Researcher: An arginine sits beside a proline in a loop at this site, on a head-to-tail stopper protein from Eubacteriales.

The target sequence is MLGADKTVTITHFGYDSDTDTDVEITRTLRGCSWYGKNKASAGATGLHPVRVYQCRIPEEAVSGSPLEIATGDKITCGDITATVLDWHDNRGRPSPHWYVEAS

The starting minibinder is QSQPEQQLEQLIEQIYDFVFEAETKDEFDDDAMIEQLQNFINQLQQMRPQFGPQQQQQIMRIIRDLEELIIEIREYMREKRNQ

How do they meet?

Modeller: Binder helix 1 lies across the target's L2 and a strand surface bearing Y35, K37, R56 and Y99. Helix 3 meets the target's N-terminus and that loop, R93 to S95. All structures and binding effects here are computed, with no binder made or tested.

Researcher: Could Q54->R with E72->A give the binder a tighter hold?

Modeller: Yes, the predicted hold is tighter, and this candidate becomes the working design. Binder position 54 has no lasting target contact either way. A72 gives up the glutamate's hydrogen bond to target S95 and only grazes target P94, so the contacts don't explain the gain.

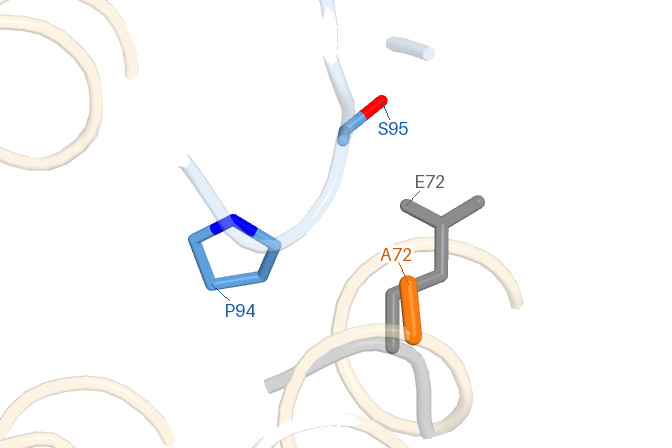
Binder E72->A near target P94 and S95, with the old side chain gray, the new one orange and target residues blue. Only one of the repeated predictions is pictured each time, with dashes for its possible hydrogen bonds; the text follows the consensus of the predictions, so the two can differ.

Researcher: Does I73->L with Y76->L improve recognition?

Modeller: No, predicted recognition worsens. Both leucines still rest against target P94, but binder A22 loses its backbone hydrogen bond to target R93. Leucine may fit this loop less well at either position.

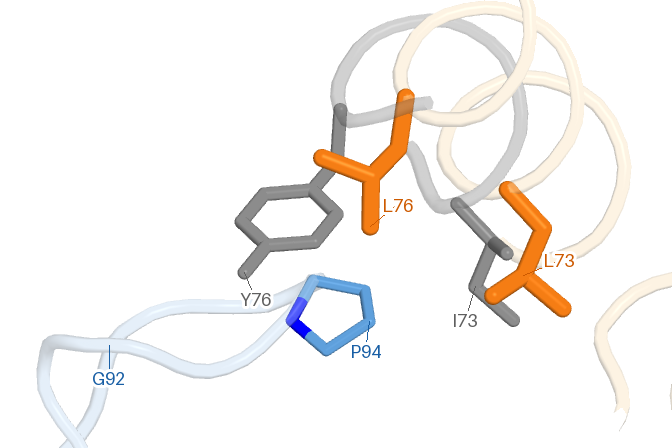
Binder I73->L and Y76->L near target G92 and P94.

Researcher: Suppose E23->D and Y76->F are introduced. What happens to binding?

Modeller: Probably little change in the prediction, so the working design stays. The shorter D23 keeps the salt bridge to target R56 and adds hydrogen bonds to target N90 and H97. Binder F76 spreads across target G92 to P94. Extra contacts bring no net benefit here.

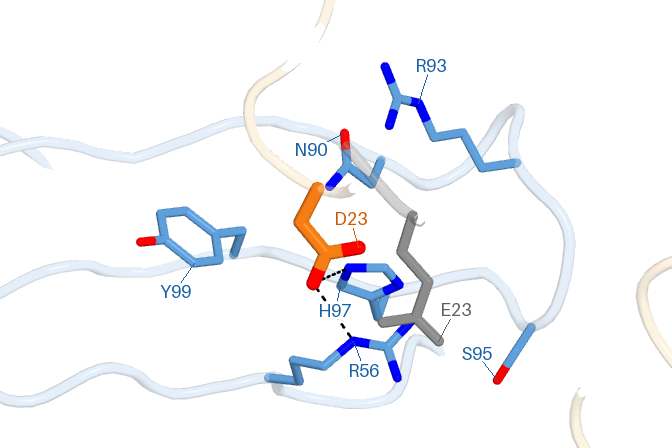
Binder E23->D among target R56, N90, H97 and Y99.

Researcher: Could Y16->F with Y76->D tighten the hold?

Modeller: No, the modelled hold is far looser, with no reliable placement of the binder. Its Y16 normally lies against target L2 and Y35, and its Y76 against target P94. Replacing a ring with a charge beside proline seems the harsher change, but losing the Y16 hydroxyl could also matter.

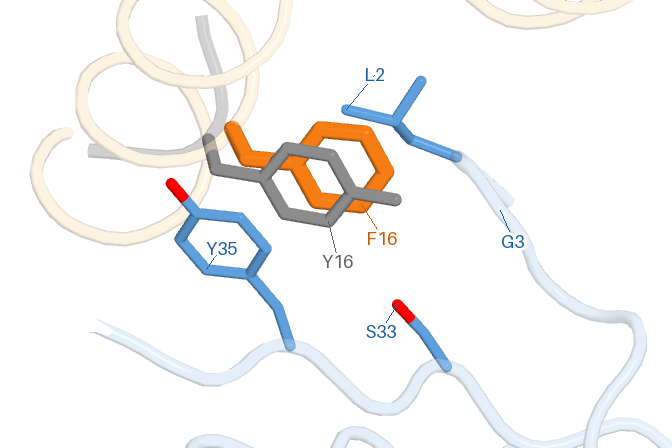
Binder Y16->F near target L2 and Y35.

Researcher: Do I15->L and Y16->D improve recognition?

Modeller: No, computed recognition is far worse, and the binding position becomes uncertain. Binder I15 only brushes target L2, whereas Y16 covers both that leucine and target Y35. A small, charged aspartate probably suits this greasy patch poorly.

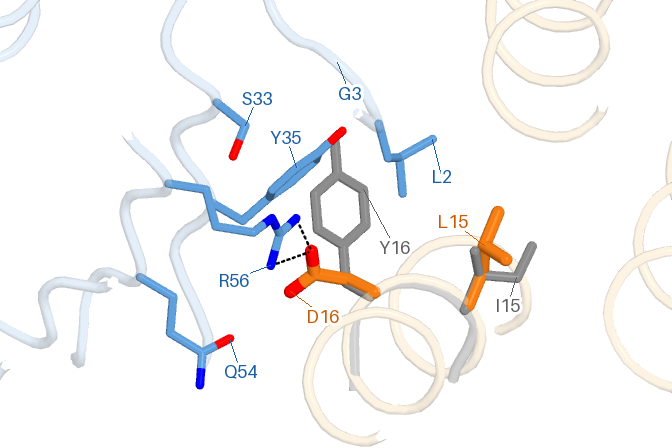
Binder I15->L and Y16->D near target L2 and Y35.

Researcher: Suppose the binder takes E13->R and T24->D. What follows?

Modeller: Binding is predicted to improve greatly, making this the working design. Binder residue 13 only skims target Y35 before and after. D24 trades threonine's contacts with target H88 and N90 for a salt bridge to target R56, and binder D26 settles against target R93. An acid near these arginines plausibly helps, though R13 may contribute.

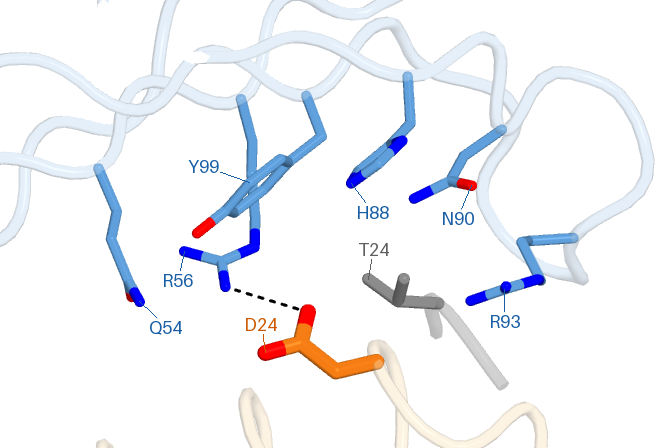
Binder T24->D near target R56, H88, N90 and R93.

Researcher: Could D24->T with E27->D give a firmer grip?

Modeller: No, the predicted grip is much weaker. T24 leans on target Y99 without the bridge to target R56, and binder D26 leaves target R93. Binder residue 27 makes no lasting contact in either form, which suggests that losing the acid at 24 is the main cost.

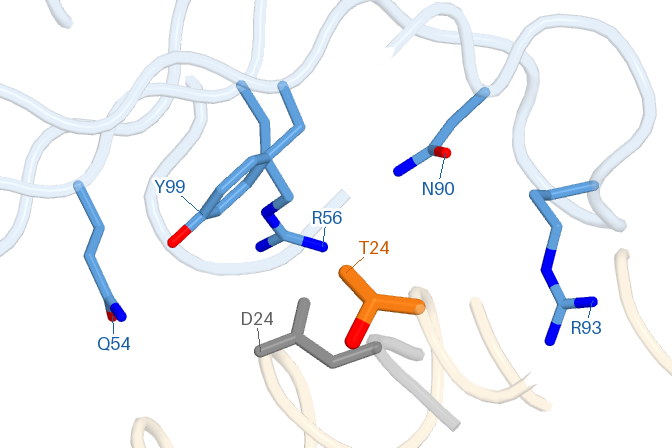
Binder D24->T near target R56 and Y99.

Researcher: Does Y16->E with F20->E confer better recognition?

Modeller: No, predicted recognition falls sharply, leaving no dependable arrangement. In the working design both rings contact target L2 and Y35, and F20 also reaches target R56. Glutamates would likely pay to shed water there without replacing the rings' nonpolar surface.

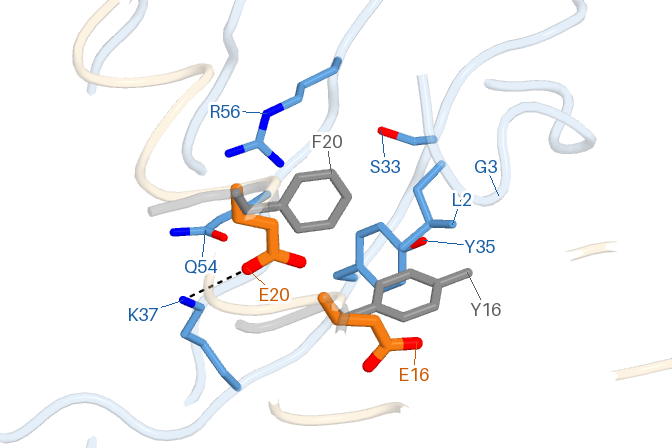
Binder Y16->E and F20->E near target L2, Y35 and R56.

Researcher: Suppose F28->M and A72->F go in. How does binding respond?

Modeller: It is predicted to weaken. Binder M28 loses the ring's light touch on target P94, while F72 presses against target S95. The bridge from binder D24 to target R56 also goes. Added bulk at 72 might shift the binder, but either mutation could be responsible.

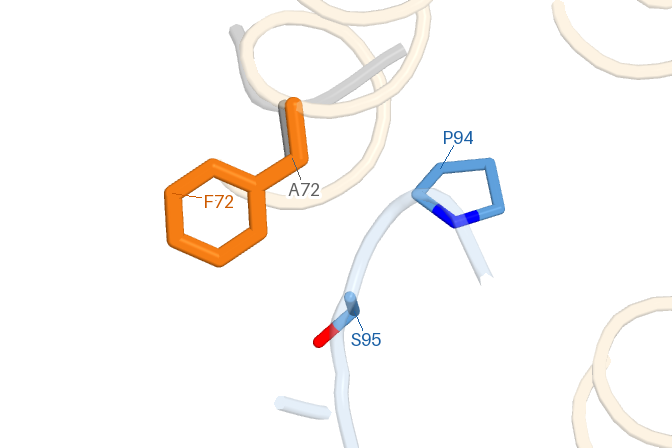
Binder A72->F beside target P94 and S95.

Researcher: Could E23->I with D24->N make the binder hold tighter?

Modeller: No, its computed hold is far looser. I23 keeps the backbone hydrogen bond to target R93 and meets target H97. N24 hydrogen-bonds to target N90 but forms no salt bridge with target R56. Removing both acids probably leaves this basic patch poorly matched.

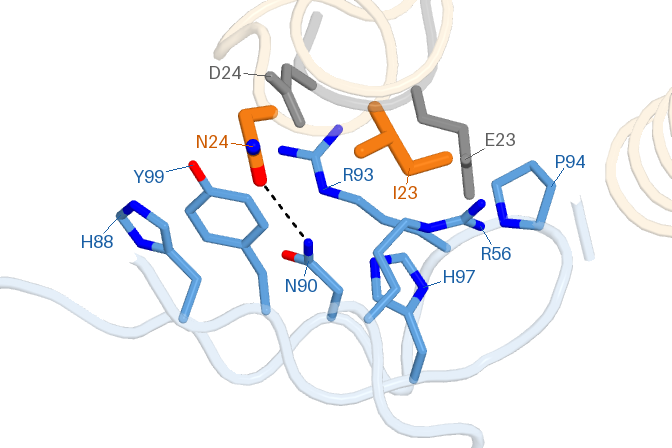
Binder E23->I and D24->N near target R56, N90, R93 and H97.

Researcher: Do L66->F and L69->V improve recognition?

Modeller: No, modelled recognition is much poorer, and the binder finds no convincing position. Its L66 and L69 make only glancing contact with target L2 and S95, respectively. That explains little, though the leucines may support the binder's own helical core.

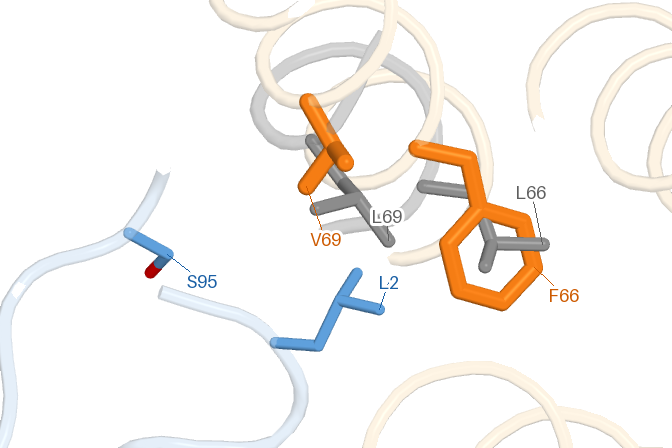
Binder L66->F and L69->V near target L2 and S95.

Researcher: Suppose we consider L66->R with Y76->N. What happens?

Modeller: Predicted binding weakens greatly, with no trustworthy complex. Binder L66 lies at the edge of target L2, and Y76 covers target R93 and P94. Arginine may disturb a nonpolar environment, while asparagine lacks a broad face for the loop.

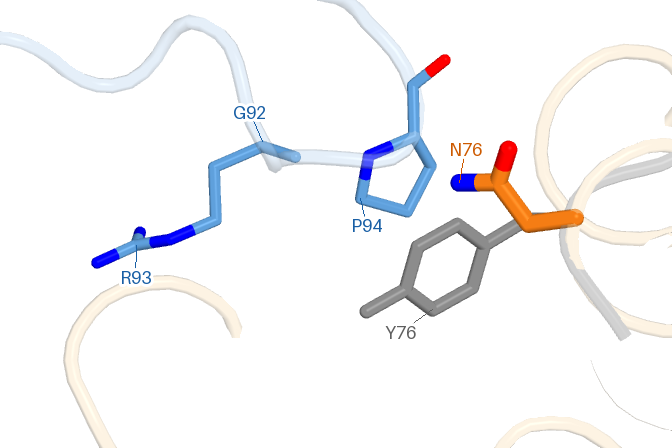
Binder Y76->N, overlaid on the working design's pose, near target R93 and P94.

Researcher: Could Y16->D with I73->M strengthen the hold?

Modeller: No, the expected hold is far weaker, and the placement is unresolved. The mutations replace the binder's ring against target L2 and Y35 and its branched side chain against target P94. Both candidates carrying D16 fare badly, which points toward the aspartate without clearing methionine.

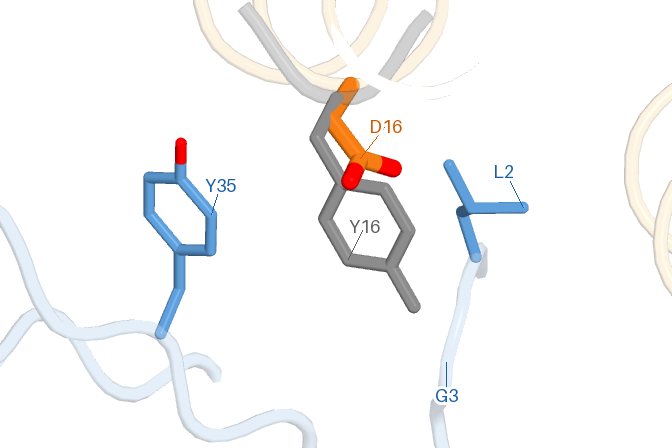
Binder Y16->D near target L2, G3 and Y35.

Researcher: Does K25->D with Y76->F improve recognition?

Modeller: Yes, predicted recognition improves, and this becomes the working design. Where binder K25 has no lasting contact, D25 makes a backbone hydrogen bond to target R93. F76 covers target R93 and P94 as tyrosine does, so the hydroxyl seems dispensable. Binder D17 regains a salt bridge to target K37, while D24 loses its bridge to target R56. A more acidic loop may help, although neither mutation appears alone.

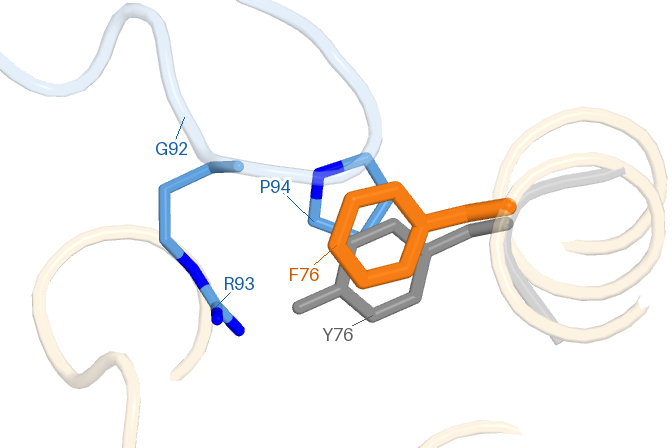
Binder Y76->F against target R93 and P94.

Researcher: Suppose V19->A and D24->N are introduced. What becomes of binding?

Modeller: It is predicted to weaken substantially. The smaller A19 keeps only a trace of valine's contact with target L2. N24 retains contacts with target N90 and Y99 but loses the aspartate's hydrogen bond to target H88. Reduced nonpolar contact and lost charge could both matter.

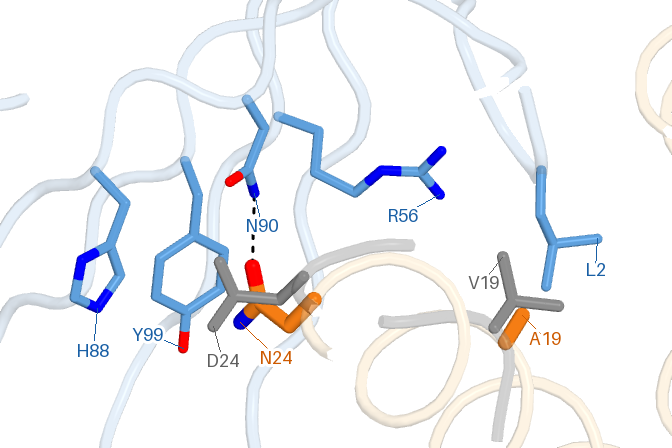
Binder V19->A and D24->N near target L2, H88, N90 and Y99.

Researcher: Could A22->E with E23->K give a tighter hold?

Modeller: No, the predicted hold is far looser. E22 exchanges alanine's backbone bond to target R93 for a salt bridge to target R56 and hydrogen bonds to target H88 and N90. K23 loses the glutamate's links to target R56 and S95, and binder D17 parts from target K37. Helix 1 seems to shift, perhaps because lysine is unwelcome near the arginines.

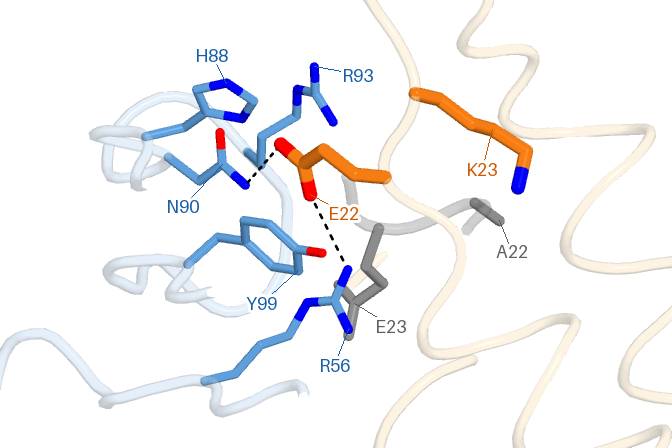
Binder A22->E and E23->K, with the earlier binder overlaid on the new pose, near target R56, H88, N90 and R93.

Researcher: Which design comes out best?

Modeller: The one carrying E13->R, T24->D, K25->D, Q54->R, E72->A and Y76->F. Its predicted binding is far better than the starting binder's, and its interface is modelled with confidence.

Its sequence is QSQPEQQLEQLIRQIYDFVFEAEDDDEFDDDAMIEQLQNFINQLQQMRPQFGPRQQQQIMRIIRDLEELIIAIREFMREKRNQ

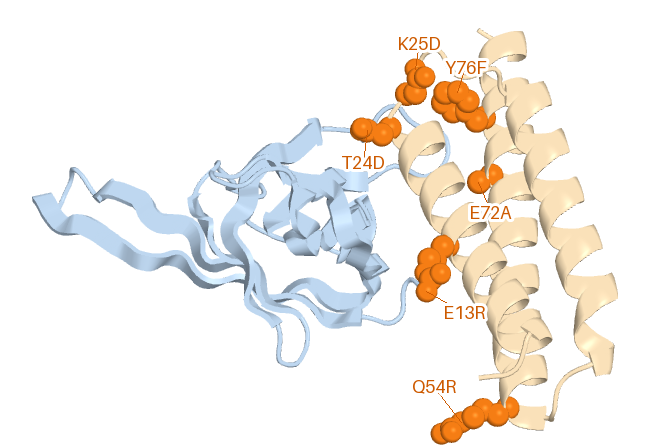
The final complex, with the target pale blue, the binder pale orange and side chains that differ from the start as orange spheres.

Researcher: What does this target want from a binder?

Modeller: Paired mutations leave individual roles uncertain, but the predictions favor nonpolar contacts alongside an acidic stretch. Binder I15, Y16 and V19 gather around target L2, while the rings of Y16 and F20 cover target Y35, with F20 extending to target R56 and Y99. Binder I73 and an aromatic ring at 76 meet target P94.

Acids are favored at binder positions 23 to 25, facing target R56, H88, N90 and R93, with binder D17 pairing with target K37. The aspartate at 24 appears valuable whether it forms a salt bridge or hydrogen bonds.

The predictions argue against acids at binder 16 or 20, small polar residues at 76, and neutral or positive replacements at 23 and 24. They also favor keeping binder position 72 small and leaving its leucines at 66 and 69 in place.